Substitutions in an antibody Fv directed at Prp

The target is the ribosomal processing cysteine protease Prp from Bacillota.

Target sequence: MTTIIIRKDHEGIYRGFYCMGHAGYAKKRLFGTEPDILCAAISVLVQSTIGSLSQLAGEELKLTQNEETGFIKCDFQDVLQDKSVFLMDSMVFSLQNLSRQYGEQYLQVKIEEV

Starting Fv, with heavy (HC) and light (LC) chains each numbered sequentially: VH: QVQLQESGPGLVKPSETLSLTCTVSGFSISRYKLHWVRQAPGKGLEWLGVIFTDGDTDYNTPFTSRLTISVDTSKNQFSLKLSSVTAADTAVYYCARSLRGTFDHWGQGTLVTVSS VL: EIVLTQSPDFQSVTPKEKVTITCRASQSVEKKLHWYQQKPDQSPKLLIKHTIELVSGIPSRFSGSGSGTDFTLTINSLEAEDAATYYCQQGYGPPWTFGQGTKLEIK

Everything said here about structures and binding comes from computed predictions, not from measurements.

The first variant combines HC D56Y, L99H and R100Y. In the starting design, our initial template, HC D56 forms a salt bridge with target K62, and HC L99 rests against target D78. HC R100 pairs with target E59, lies against G58 and Q81, and makes backbone hydrogen bonds with D78 and V79. In this variant, predicted recognition of the target is far poorer. No reliable binding pose emerges, so the loss cannot be traced to one substitution.

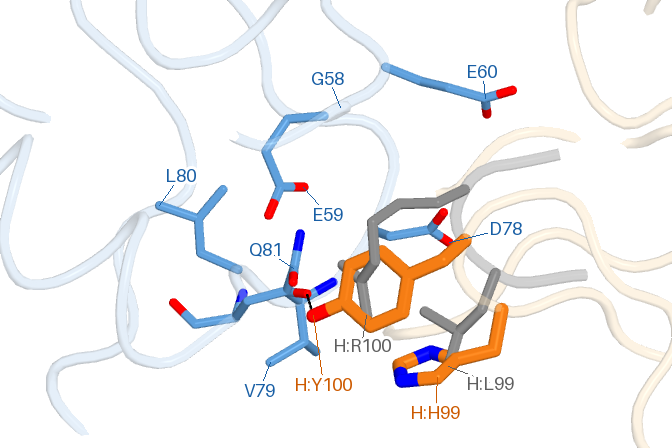
HC R100Y and L99H near target E59, D78 and V79, with old side chains gray, new ones orange and target residues blue. In every panel, a dashed line is a polar contact in that particular model; the discussion ignores those that don't recur across predictions.

HC R31A with R100Y replaces that same arginine and another, HC R31, which forms salt bridges with target D9 and E11 and touches V79. The pair is predicted to yield a looser binder. Its placement is uncertain, but removing two positive charges that face acidic residues is a plausible cause.

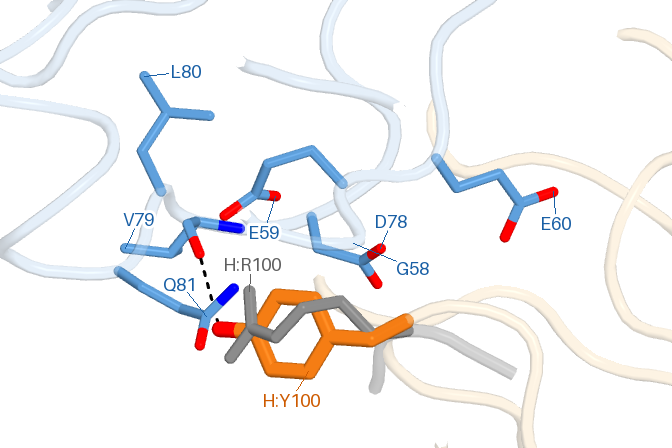
HC R100Y beside target E59, D78, V79 and Q81.

Next come HC K33R and F52D. The lysine pairs with target E60 and D78, while the phenylalanine only grazes target Q77. The modelled variant looks like a better binder and becomes the template. HC R33 keeps both salt bridges and adds packing against target Q77, which HC D52 hardly reaches. Arginine's broad, flat guanidinium group may help, although neither substitution is tested alone.

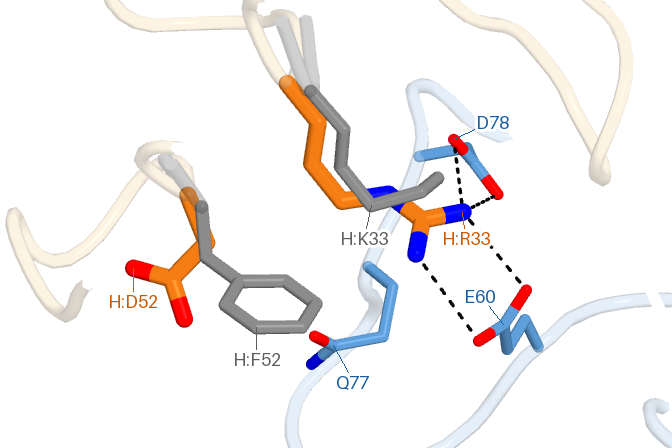
HC K33R and F52D with target E60, Q77 and D78.

HC D52E and R100Q lengthen the aspartate near target Q77 and remove the charge facing target E59. Computed recognition is much poorer, and no dependable pose is found. Glutamine can hydrogen-bond but cannot form a salt bridge, which may account for part of the loss.

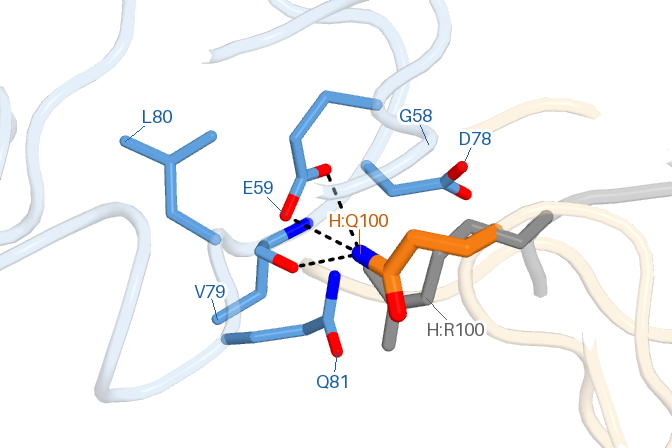
HC R100Q beside target E59, D78 and V79.

HC R31K and G101R alter the partner of target D9 and E11 and a glycine that skims target E60. Together they yield a binder expected to be looser. HC K31 keeps both salt bridges and HC R101 gains one with target E60, but HC R33 loses its bridge to target D78. The added arginine may disturb HC R33, since both engage the same glutamate.

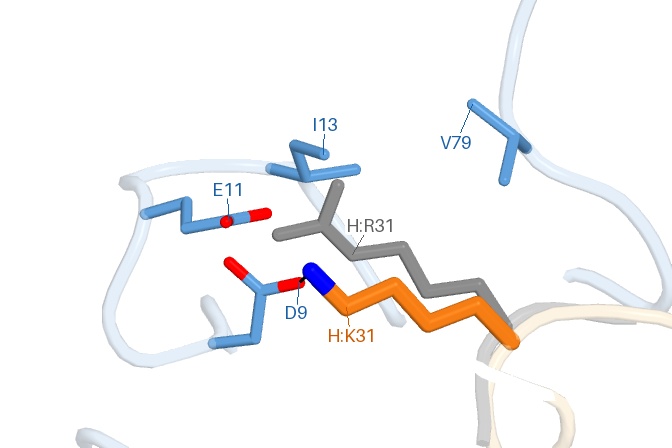
HC R31K with target D9, E11, I13 and V79.

Now consider HC R31Y, T53D and R100L. The arginines pair with target D9, E11 and E59, and the threonine lightly brushes target R15, F76 and Q77. In prediction this looks like a far worse binder, with no trustworthy pose. Losing two positive charges while adding a negative one probably suits this largely acidic site poorly.

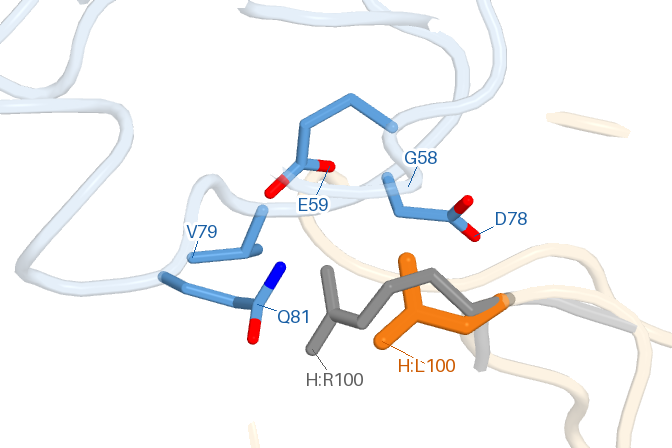
HC R100L, overlaid on the template's pose, near target E59, D78 and Q81.

HC R31F replaces the partner of target D9 and E11, and the accompanying LC P95L changes a proline with no consistent target contact. Predicted recognition is far poorer. Phenylalanine offers those acids neither charge nor a side-chain hydrogen bond, and losing proline may reshape the LC loop, but without a settled pose both ideas remain conjecture.

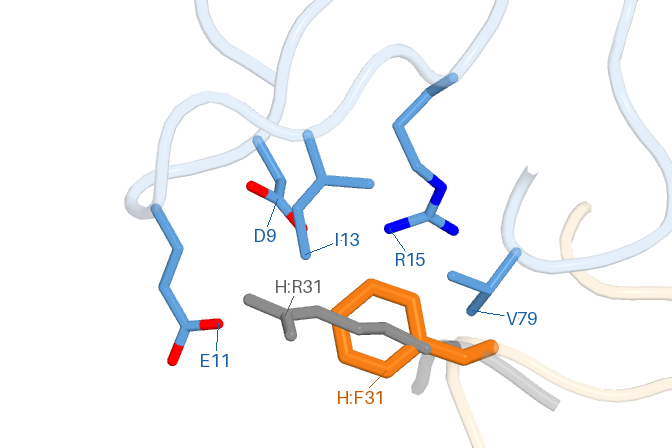
HC R31F near target D9, E11, I13 and R15.

HC R31Y alone again changes the arginine paired with target D9 and E11. Applied to this template, it yields a looser predicted binder. The tyrosine hydrogen-bonds to target D9, packs against D9, I13 and R15, and makes a backbone hydrogen bond with V79. Here these contacts apparently do not repay the lost salt bridges.

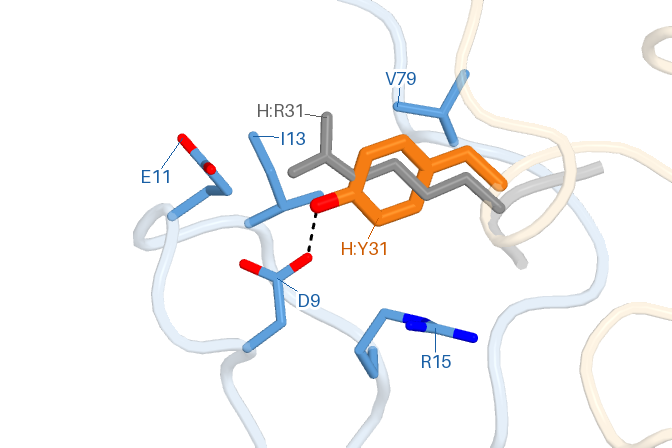
HC R31Y with target D9, E11, I13, R15 and V79.

HC T53F and D56E enlarge the threonine near target R15, F76 and Q77 and the aspartate paired with target K62. The modelled variant looks neither better nor worse, so the template stays. HC F53 lies against target R15 and Q77, and HC E56 preserves the salt bridge, suggesting that either acid can serve.

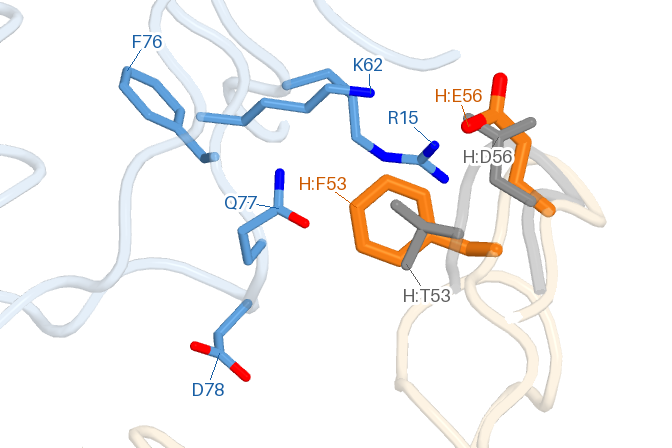
HC T53F and D56E with target R15, K62 and Q77.

HC D56Q and R100Y neutralize the partners of target K62 and E59. Recognition is predicted to be far poorer, and the Fv cannot be placed with confidence. Each variant so far that replaces HC R100 has lost ground, which suggests an anchoring role, though other substitutions are always present.

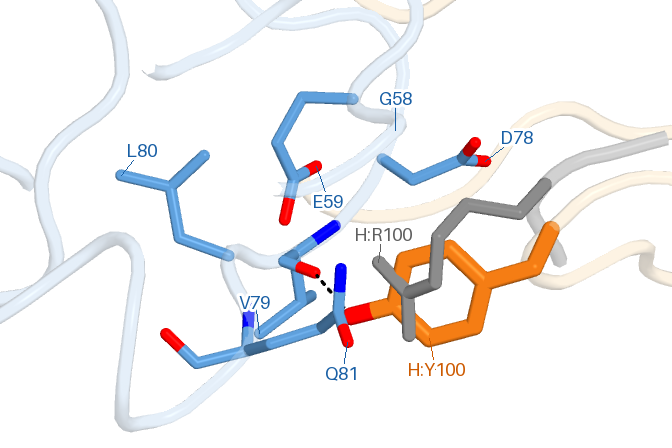
HC R100Y near target G58, E59, D78 and Q81.

HC D54T changes an aspartate lying close to target D75. It yields a much tighter predicted binder and is carried forward. HC T54 hydrogen-bonds to target K62 and packs against K62 and D75. HC D52 gains a salt bridge with target K62 and a hydrogen bond to Q77, and HC R31 now touches target R15, although HC R33 loses its bridge to target D78. Relieving repulsion between two carboxylates probably lets the whole CDR-H2 loop settle onto the target.

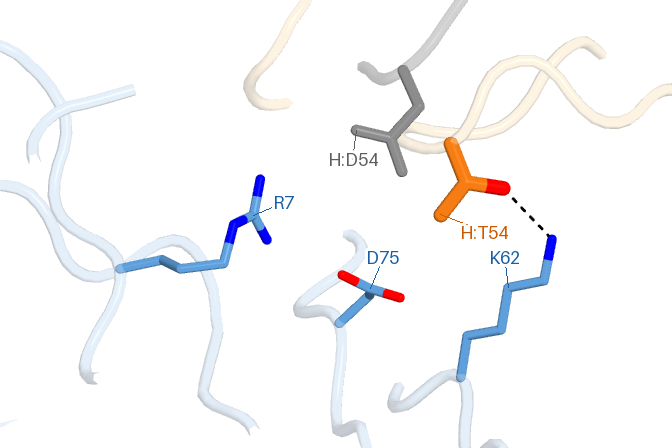
HC D54T with target R7, K62 and D75.

The next variant carries HC D52Y, HC G101R and LC K31N. HC D52 now engages target K62 and Q77, HC G101 skims target E60, and LC K31 has no stable contact. The computed result looks like a far worse binder. HC R101 pairs with target E60, but HC Y52 finds no lasting partner, and CDR-H1 loses contacts with target R15 and Q77. Giving up the aspartate's interactions is a likely contributor.

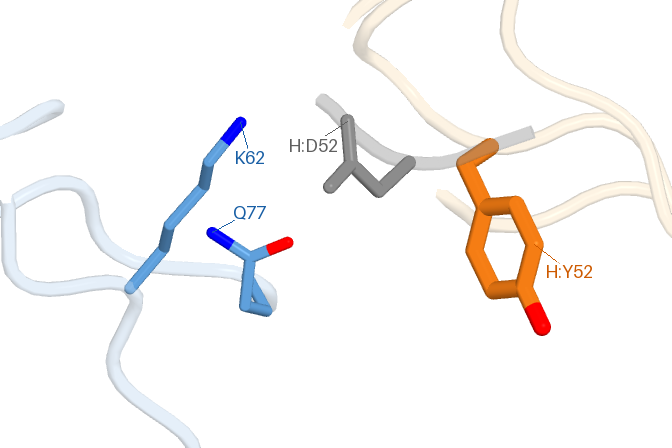
HC D52Y beside target K62 and Q77.

HC I29V, R31Y and S98N come together. The isoleucine makes no regular target contact, the arginine engages target D9, E11, R15 and V79, and the serine grazes target D78. Predicted recognition is better, and this becomes the template. HC Y31 hydrogen-bonds to target D9 and packs against D9, I13, R15 and V79, while HC Y32 and R100 gain packing with target D78. HC V29 and N98 add no direct contacts. Because R31Y alone was unfavorable earlier, its effect may depend on these companions or on HC T54.

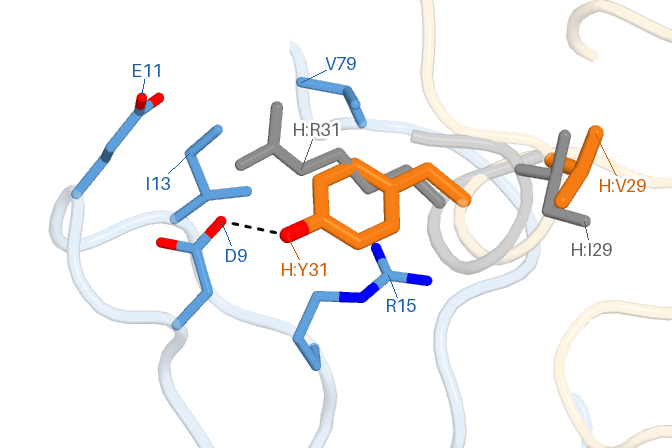
HC R31Y and I29V with target D9, I13, R15 and V79.

Take HC R33K, HC T53I and LC P94D. The arginine pairs with target E60 and touches Q77, the threonine now hydrogen-bonds to target Q77 and the F76 backbone, and the proline has no persistent contact. The set is expected to yield a much looser binder. HC K33 keeps the salt bridge, HC I53 packs against target D75 and Q77, and CDR-H3 gains polar contacts. However, isoleucine lacks threonine's hydrogen-bonding hydroxyl, and HC Y31 loses its hydrogen bond to target D9 and its packing with I13. These losses may outweigh the gains.

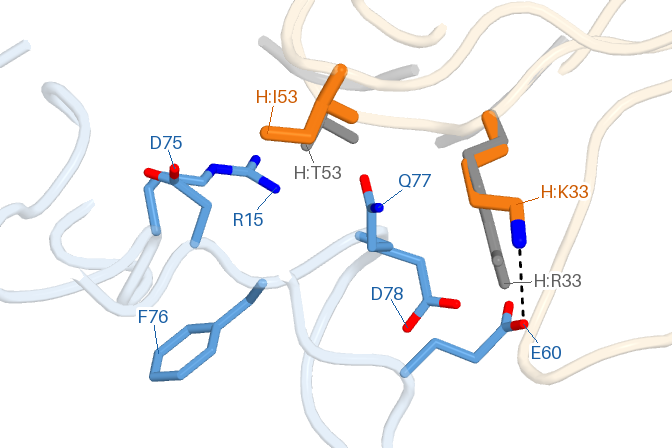
HC T53I and R33K with target E60, D75, F76 and Q77.

HC L99V shortens a leucine that now only brushes target D78. The modelled variant looks like neither a better nor a worse binder and is not kept. Valine makes the same glancing contact, so this side chain probably contributes little.

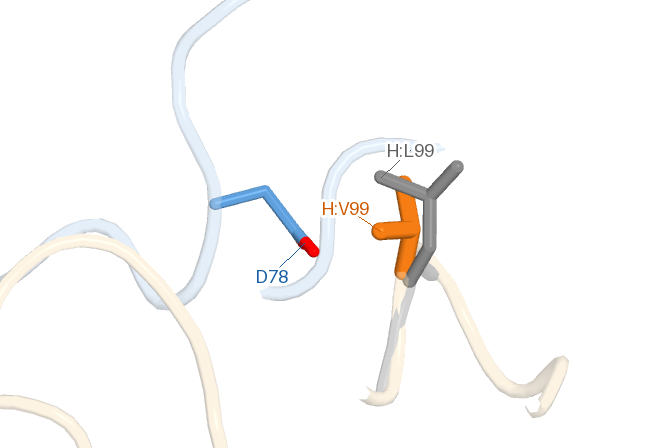
HC L99V beside target D78.

HC R33N replaces the arginine that pairs with target E60 and rests against Q77. Predicted recognition is far poorer. The asparagine hydrogen-bonds to target Q77, but the E60 salt bridge disappears and HC D52 loses its hold on target Q77. A long, positive side chain seems to be needed here.

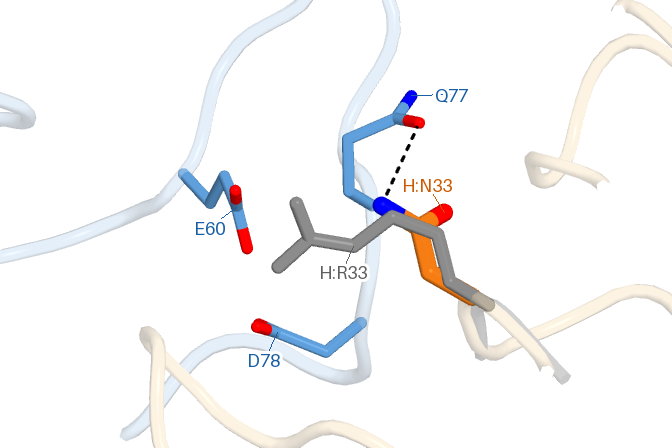
HC R33N with target E60, Q77 and D78.

The best design carries HC I29V, R31Y, K33R, F52D, D54T and S98N with an unchanged LC, and is predicted to bind far better than the start, with a confidently modelled interface.

Its sequence is: VH: QVQLQESGPGLVKPSETLSLTCTVSGFSVSYYRLHWVRQAPGKGLEWLGVIDTTGDTDYNTPFTSRLTISVDTSKNQFSLKLSSVTAADTAVYYCARNLRGTFDHWGQGTLVTVSS VL: EIVLTQSPDFQSVTPKEKVTITCRASQSVEKKLHWYQQKPDQSPKLLIKHTIELVSGIPSRFSGSGSGTDFTLTINSLEAEDAATYYCQQGYGPPWTFGQGTKLEIK

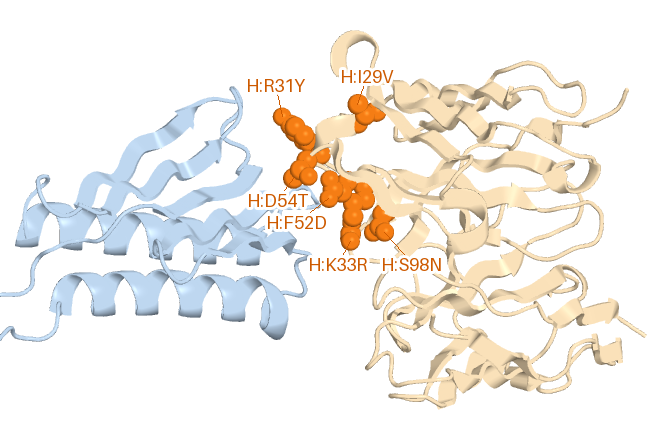
The final complex, with the target pale blue, the binder pale orange and side chains that differ from the start as orange spheres.

Against this target, the predictions favor an interface carried by the HC loops. They favor arginine at HC 33 facing target E60, and at HC 100 facing target E59 and the loop around D78. In CDR-H2 they favor acids at HC 52 and 56 around target K62, and a small, neutral, polar residue at HC 54, the clearest gain from a single substitution. Threonine at HC 53 supplies hydrogen bonds, though phenylalanine was tolerated in an earlier template. HC 31 suits a side chain that can bond to target D9: arginine or, in the final context, tyrosine. The predictions argue against a negative charge beside target D75, against neutral residues at HC 33 or 100, and, less certainly, against tyrosine at HC 52 or an extra arginine at HC 101.